# A minibinder for a Thermus glucodextranase-like domain

A tyrosine on one of the target's strands stands out at this site, with arginines and a hydrophobic patch nearby. The target is a glucodextranase-like C-terminal domain-containing protein from Thermus. Every structure and outcome here is a computed prediction, and none comes from an assay.

Target sequence: MLRRLWMVAATLVLALAQAQVQPPDPAQFGFPTVTASLIVQPWDYMRLGLGGLVLTVPSGAFGQDPVRLEILTGDPAYWQAYAPQGEKVVFAFALRVTDLKTGQRILRFAKPLHFSYYGPAITPDSHYLDVSLTSPPSVAPNPVKPNVEIFPLGPRHRNGRLSHPIVGAGVGWLVTSPATTSR

Starting binder: MSREERLLRRMLKVIENDDEDEEEEEIDDELYEFMNKTIILIVYRGKDKDNYELIILPKEEYAELQ

This is the structural model for those sequences.
Amino acid sequence: MLRRLWMVAATLVLALAQAQVQPPDPAQFGFPTVTASLIVQPWDYMRLGLGGLVLTVPSGAFGQDPVRLEILTGDPAYWQAYAPQGEKVVFAFALRVTDLKTGQRILRFAKPLHFSYYGPAITPDSHYLDVSLTSPPSVAPNPVKPNVEIFPLGPRHRNGRLSHPIVGAGVGWLVTSPATTSR
Amino acid sequence: MSREERLLRRMLKVIENDDEDEEEEEIDDELYEFMNKTIILIVYRGKDKDNYELIILPKEEYAELQ
């Protein structure tokens, strides 16, 4: 009896610990469309193109287990309310990576992914913005609010292409351009 | 070669060369529109780079497979 209770208690503690680190689901926070879903083996090297997005996934980026990689997209019109003044949201996306052996989300990648976005609205003044949740956890009916932070672009940014590394699955990202782009 | 096949080859070249700093093909509005309609997945499956899978679908057909 004591061994069974100990094993049950240990299992419950592990499950509660893992539940306490659960990240927000991007599908509930402005990225509702699962645009791509695929199984990635730890030895796979991948490059995919999707609606102007190009994502490169190096081998071992998600560790040693097979994962489900999901690319989610959001409505740029919804995100426009959160963009900095004078910027137009061109593309909104998120990544959801699930370890298929543990069932847990992978939040920090063992190797960075490479993200590019190709579009006619992309200029040297375009931005890659991180979406994070900065509102305190709700103990009352206060919703979690996105926070948007501008990241500097690397040397491979130019007319028609914006690029940035991705080191983990946050909530999501926005690509913006100046609202009065001449193209 | 058909118009769609030419656009597909151009899109593949863009994707394959994405992380290169070398001279790249100029992307016109026709190619941007085609890239917006199309999903391309290149997977180098295996322990080396000799094994890969290429999946190319219009976005509408990929959505039907989901």

The 66-residue binder lays a strand alongside target residues 45–49, while its first two helices and the acidic loop between them surround target Y118. Each trial makes substitutions in the binder and is compared with the parent sequence, the best design up to that point.

## The acidic loop, second helix and strand

Problem 1. What does D21→N do in the acidic loop?

Solution. The modelled interface improves greatly, and this becomes the parent sequence. Neither side chain holds a steady target contact, so the cause is unclear. The binder resettles: its Y32 reaches target N159 and G160, and its N36 hydrogen-bonds to the backbone of target Y118, while its strand gives up some contacts.

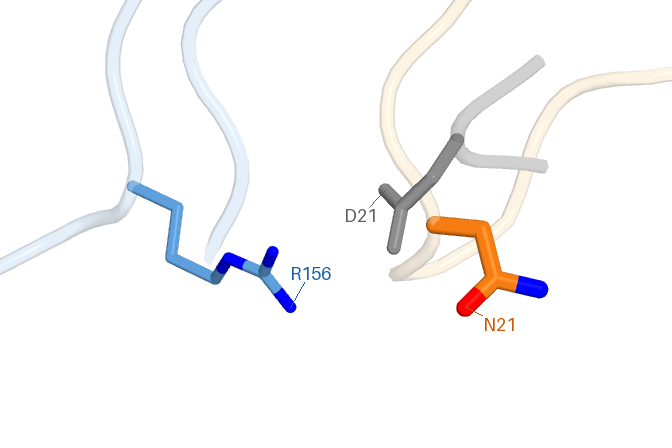
D21→N near target R156, with the old side chain gray, the new one orange and target residues blue. Dashes in these pictures mark polar contacts in a single prediction; the description keeps to bonds found in a majority of the models.

Problem 2. How does N36→K fare in the second helix?

Solution. The modelled interface deteriorates. Asparagine hydrogen-bonds to target Y117 and the Y118 backbone, whereas lysine only grazes target G51 as the binder moves. The short amide probably suits this spot better than a long, charged chain.

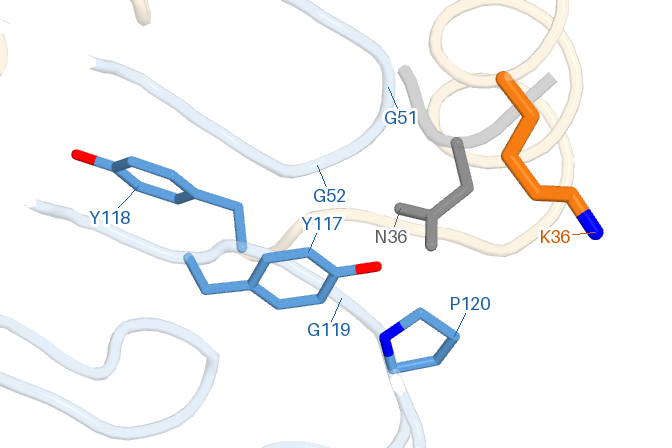
N36→K with target G51, G52 and Y117 to P120.

Problem 3. What follows from L41→F in the strand?

Solution. The substitution makes the modelled interface deteriorate. Leucine rests against target A36 and L38; phenylalanine keeps A36 but trades L38 for L48. The larger ring may force the accompanying movement, which costs binder Y32 and N36 the contacts gained in trial 1.

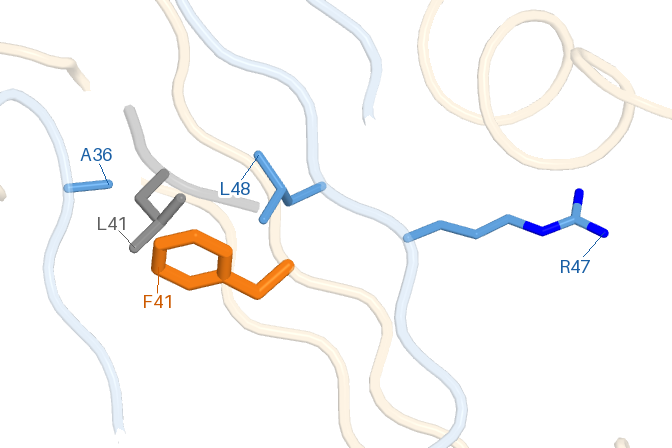
L41→F with target A36, R47 and L48, the old binder overlaid on the new pose.

Problem 4. What is the effect of I27→V, just before the second helix?

Solution. Here the modelled interface deteriorates. Both side chains lie against target Y118, but the binder repositions, and its M35 leaves that ring for a backbone bond with target G51. The contacts at position 27 do not explain the loss.

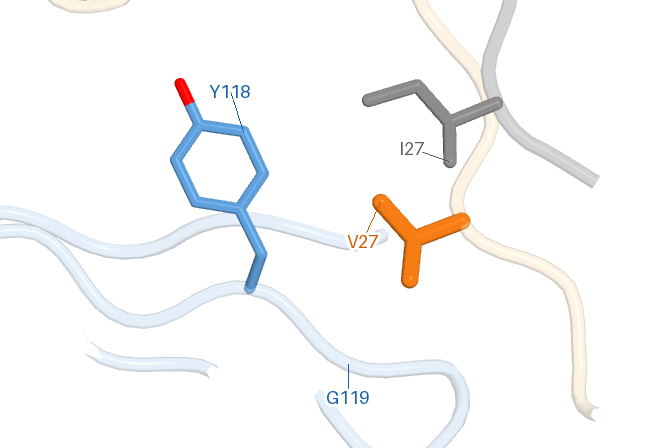
I27→V with target Y118 and G119, the old binder overlaid on the new pose.

Problem 5. How does N21→E compare with the parent sequence?

Solution. It causes the modelled interface to deteriorate. Glutamate gains a salt bridge with target R156, yet binder N36 and I42 lose hydrogen bonds to the target backbone. Asparagine outperforms both acids tried here, which suggests that a neutral residue suits this already acidic loop.

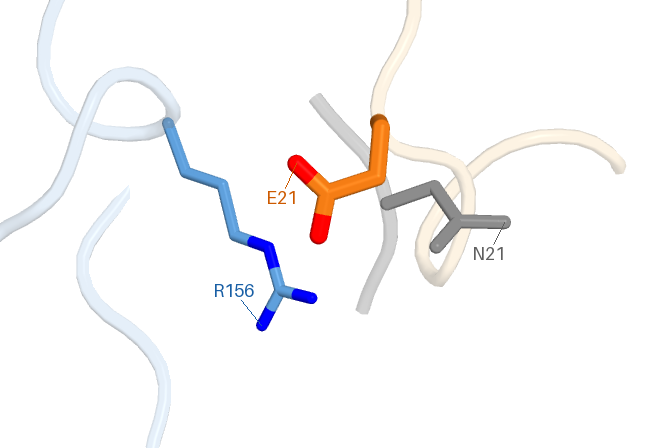
N21→E with target R156.

## Around the target's tyrosine and arginines

Problem 6. What happens with D18→I, just after the first helix?

Solution. The modelled interface deteriorates sharply, and the binder can no longer be placed reliably. Aspartate hydrogen-bonds to target S116 and Y118 and forms a salt bridge with target R161. Isoleucine can do neither, which probably removes an anchor.

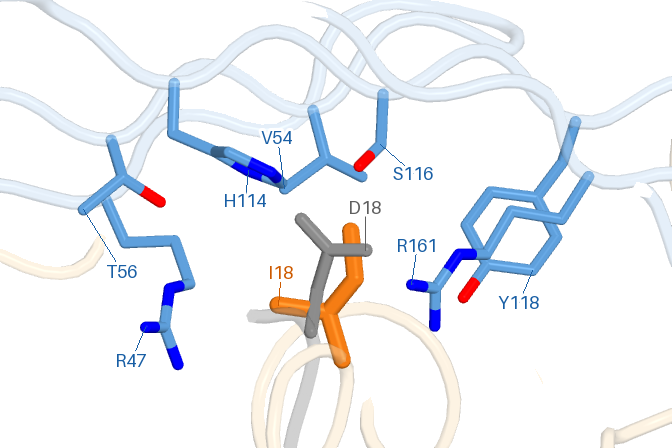
D18→I with target R47, V54, T56, H114, S116, Y118 and R161.

Problem 7. What does I15→V/I27→V/K59→L do, spanning the first helix, loop and third helix?

Solution. The modelled interface improves, and all three enter the parent sequence. Binder V15 still sits against target R47, G49 and V54, adding a backbone hydrogen bond to R47. Binder V27 stays on target Y118, and binder L59 brushes target T35 and L50, where lysine had no steady contact. I27→V was unfavorable alone, so its companions may compensate, but no single substitution can be credited.

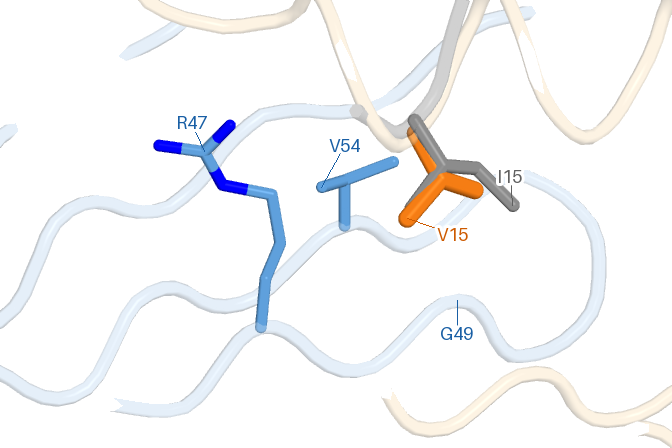
I15→V with target R47, G49 and V54.

Problem 8. What comes of reversing a loop charge with E24→R?

Solution. The modelled interface is essentially unchanged, and the parent sequence stays. Glutamate only skims target R158, and arginine only skims target N159, so charge seems to matter little here.

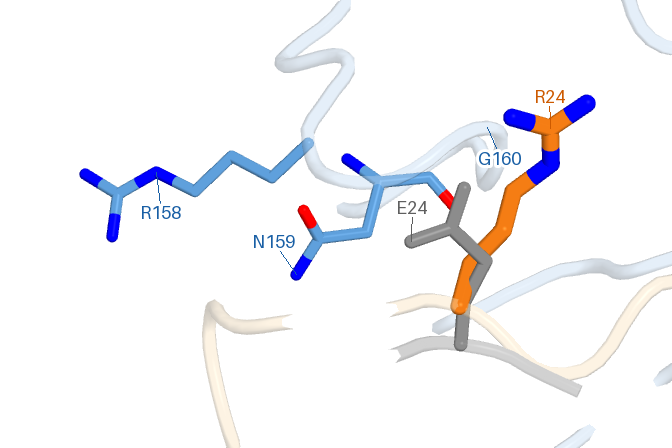
E24→R with target R158, N159 and G160.

Problem 9. How does the second helix respond to Y32→I?

Solution. With isoleucine, the modelled interface deteriorates. Tyrosine covers target Y117 through P120 and hydrogen-bonds to Y117, while isoleucine reaches only G119 and P120. The ring's breadth and its hydroxyl probably both help.

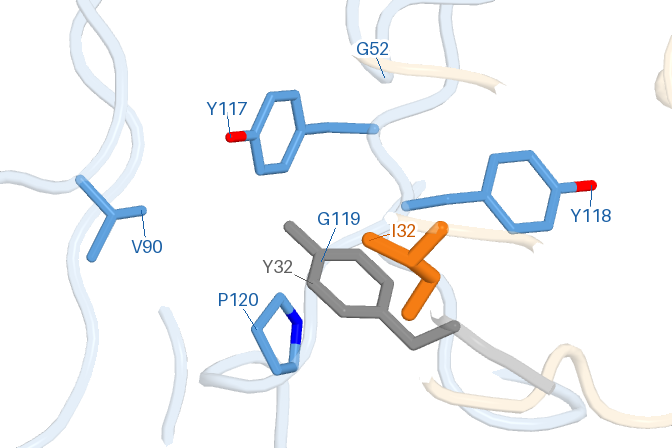
Y32→I with target G52, V90 and Y117 to P120.

Problem 10. What does D18→R do in the loop?

Solution. The modelled interface deteriorates. Arginine keeps none of aspartate's contacts, and binder V15 comes away from target R47 and V54. A long, positive side chain is probably both too large for this niche and repelled by target R161.

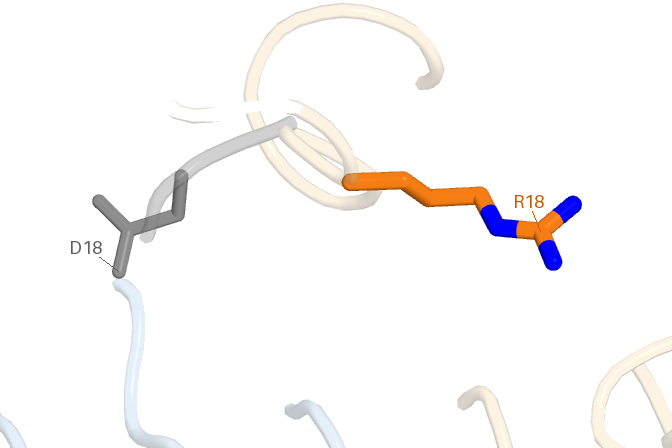
D18→R, the old binder overlaid on the new pose, with no target residue near enough to draw.

## The outer helices and the loops

Problem 11. What is the result of L59→E in the third helix?

Solution. The result is that the modelled interface deteriorates. Leucine's light touch on target T35 and L50 disappears, as does the salt bridge from binder D19 to target R47. Neither lysine nor glutamate engages this patch, which suggests it prefers a hydrophobic partner.

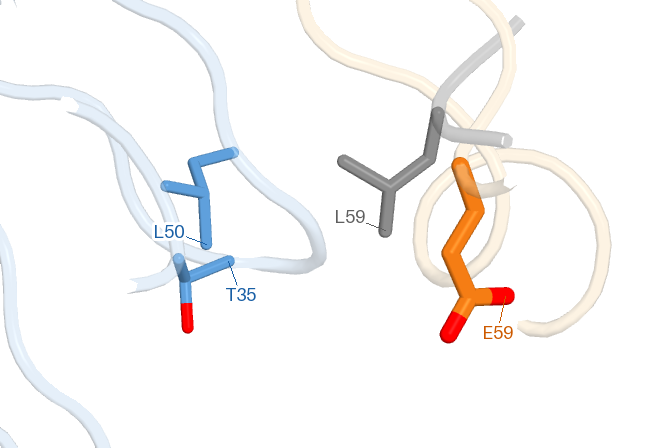
L59→E with target T35 and L50.

Problem 12. How does M11→I/V15→R/R45→M fare, in the first helix and the loop after the strand?

Solution. The modelled interface deteriorates severely, leaving no dependable placement. In the parent sequence, M11 grazes target G49 and G51, V15 nestles against target R47, G49 and V54, and R45 pairs with target D44. Arginine beside target R47 could clash, and methionine cannot form a salt bridge, but the effects cannot be separated.

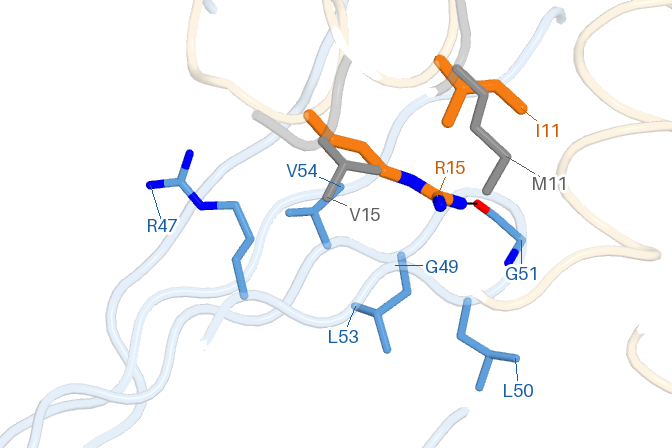
V15→R and M11→I with target R47, G49, L50, G51, L53 and V54.

Problem 13. What does D18→Q/D19→W/V27→N do to the acidic loop?

Solution. A large change follows: the modelled interface deteriorates. Binder Q18 moves to target R47 and T56, abandoning S116, Y118 and R161. Binder W19 exchanges a salt bridge with target R47 for contacts with H114, R156, R158 and S163. Binder N27 leaves target Y118 for G119 and P120. Losing D18 is a plausible cause, given trials 6 and 10, though the others may contribute.

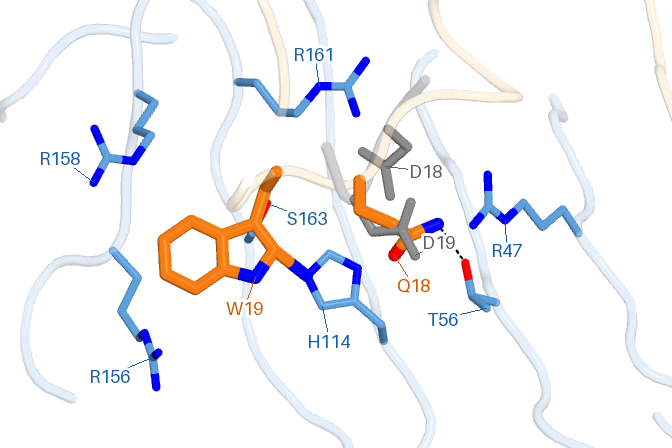
D18→Q and D19→W with target R47, T56, H114, R156, R158, R161 and S163.

## Along the target's paired strand

Problem 14. What follows from Y44→E at the end of the binder's strand?

Solution. The modelled interface holds about level, so the substitution is not kept. The backbone pairing with target Y45 survives, and a salt bridge with target R47 apparently offsets the lost ring contact with Y45.

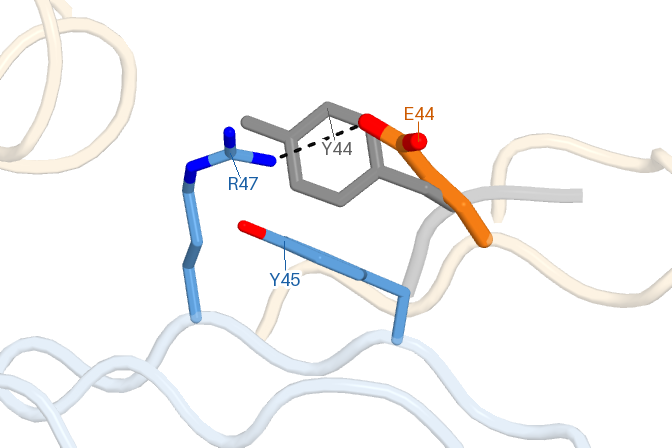
Y44→E with target Y45 and R47.

Problem 15. How does I39→L fare at the strand's other end?

Solution. Little changes in the modelled interface, and the parent sequence stands. Leucine keeps target L48 but lets go of L50, so either hydrophobic shape seems adequate.

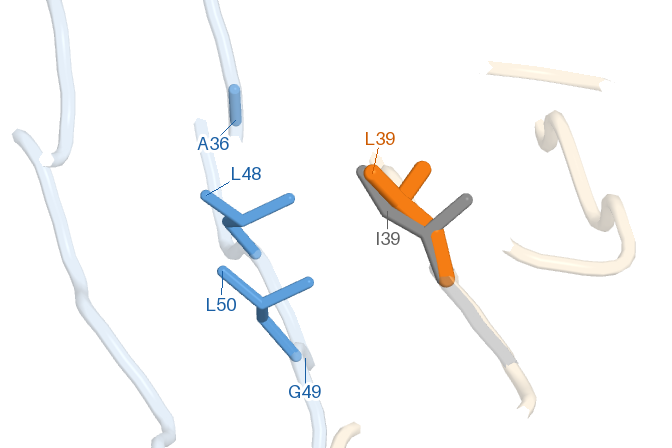
I39→L with target A36, L48, G49 and L50.

Problem 16. What is the effect of E16→W in the first helix?

Solution. The modelled interface improves, and W16 joins the parent sequence. Both residues hydrogen-bond to target R47 through their backbone, and binder L59 now settles against target L50. The ring gains no steady contact of its own, so the benefit may be indirect.

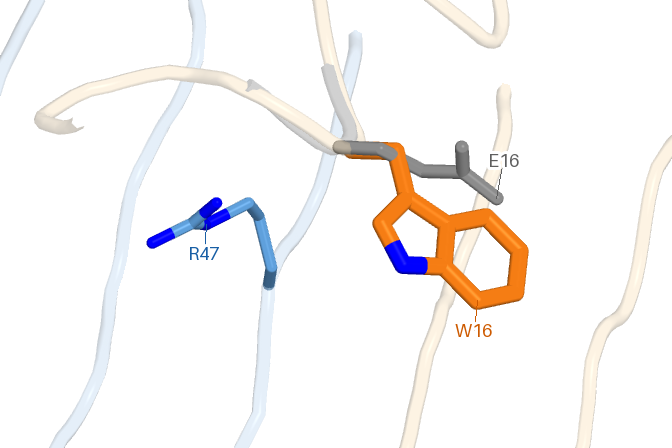
E16→W with target R47.

Problem 17. What does K47→G do in the loop after the strand?

Solution. The modelled interface is about as good as before, and the substitution is left out. Lysine has no steady target contact. With glycine, binder positions 46 and 47 form backbone bonds with target W43, but these bring no clear advantage.

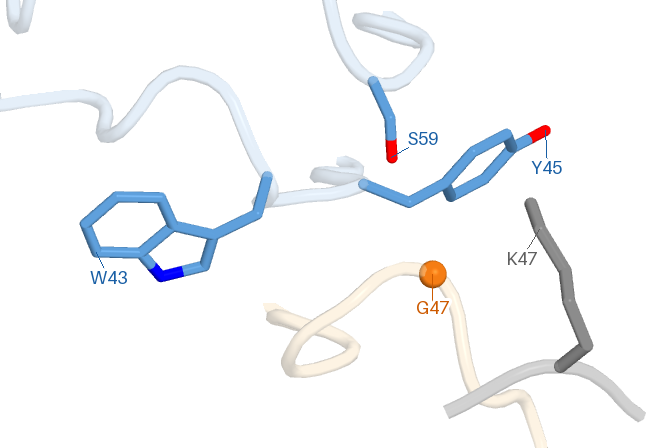
K47→G with target W43, Y45 and S59, the old binder overlaid on the new pose.

## What the target asks of a binder

The best design comes from trial 16 and carries I15→V/E16→W/D21→N/I27→V/K59→L. Its modelled interface is confidently predicted and greatly improved over the start.

Final binder: MSREERLLRRMLKVVWNDDENEEEEEVDDELYEFMNKTIILIVYRGKDKDNYELIILPLEEYAELQ

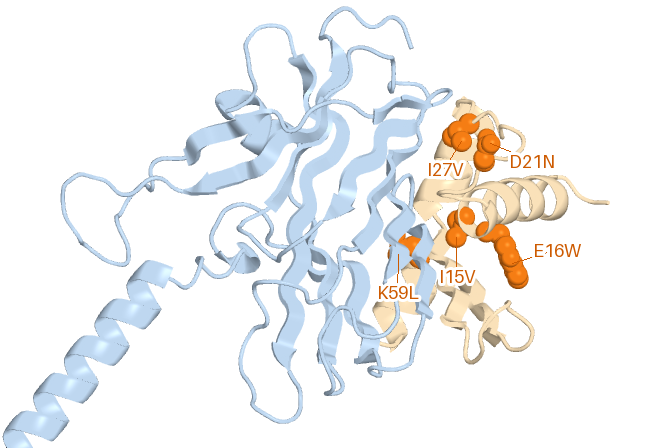
The final complex, with the target pale blue, the binder pale orange and side chains that differ from the start as orange spheres.

The predictions favor aspartate at binder position 18, where a short acid links target S116, Y118 and R161. Around it they favor compact hydrophobic side chains: binder V14 and V27 against target Y118, and binder V15 against target R47, G49 and V54. Tyrosine at binder 32 covers target Y117 through P120.

The binder's strand pairs with target Y45, R47 and G49 through its backbone, with aliphatic residues at 39 and 41 facing the target's leucines and binder R45 meeting target D44. Leucine at binder 59, asparagine at 21 and tryptophan at 16 are also favored, the last two for unclear reasons. Binder positions 24, 44 and 47 tolerate the changes tried.

The predictions argue against replacing binder D18, placing an acid at 21 or 59, or using isoleucine at 32, lysine at 36 or phenylalanine at 41. An added salt bridge or hydrogen bond does not by itself improve the modelled interface.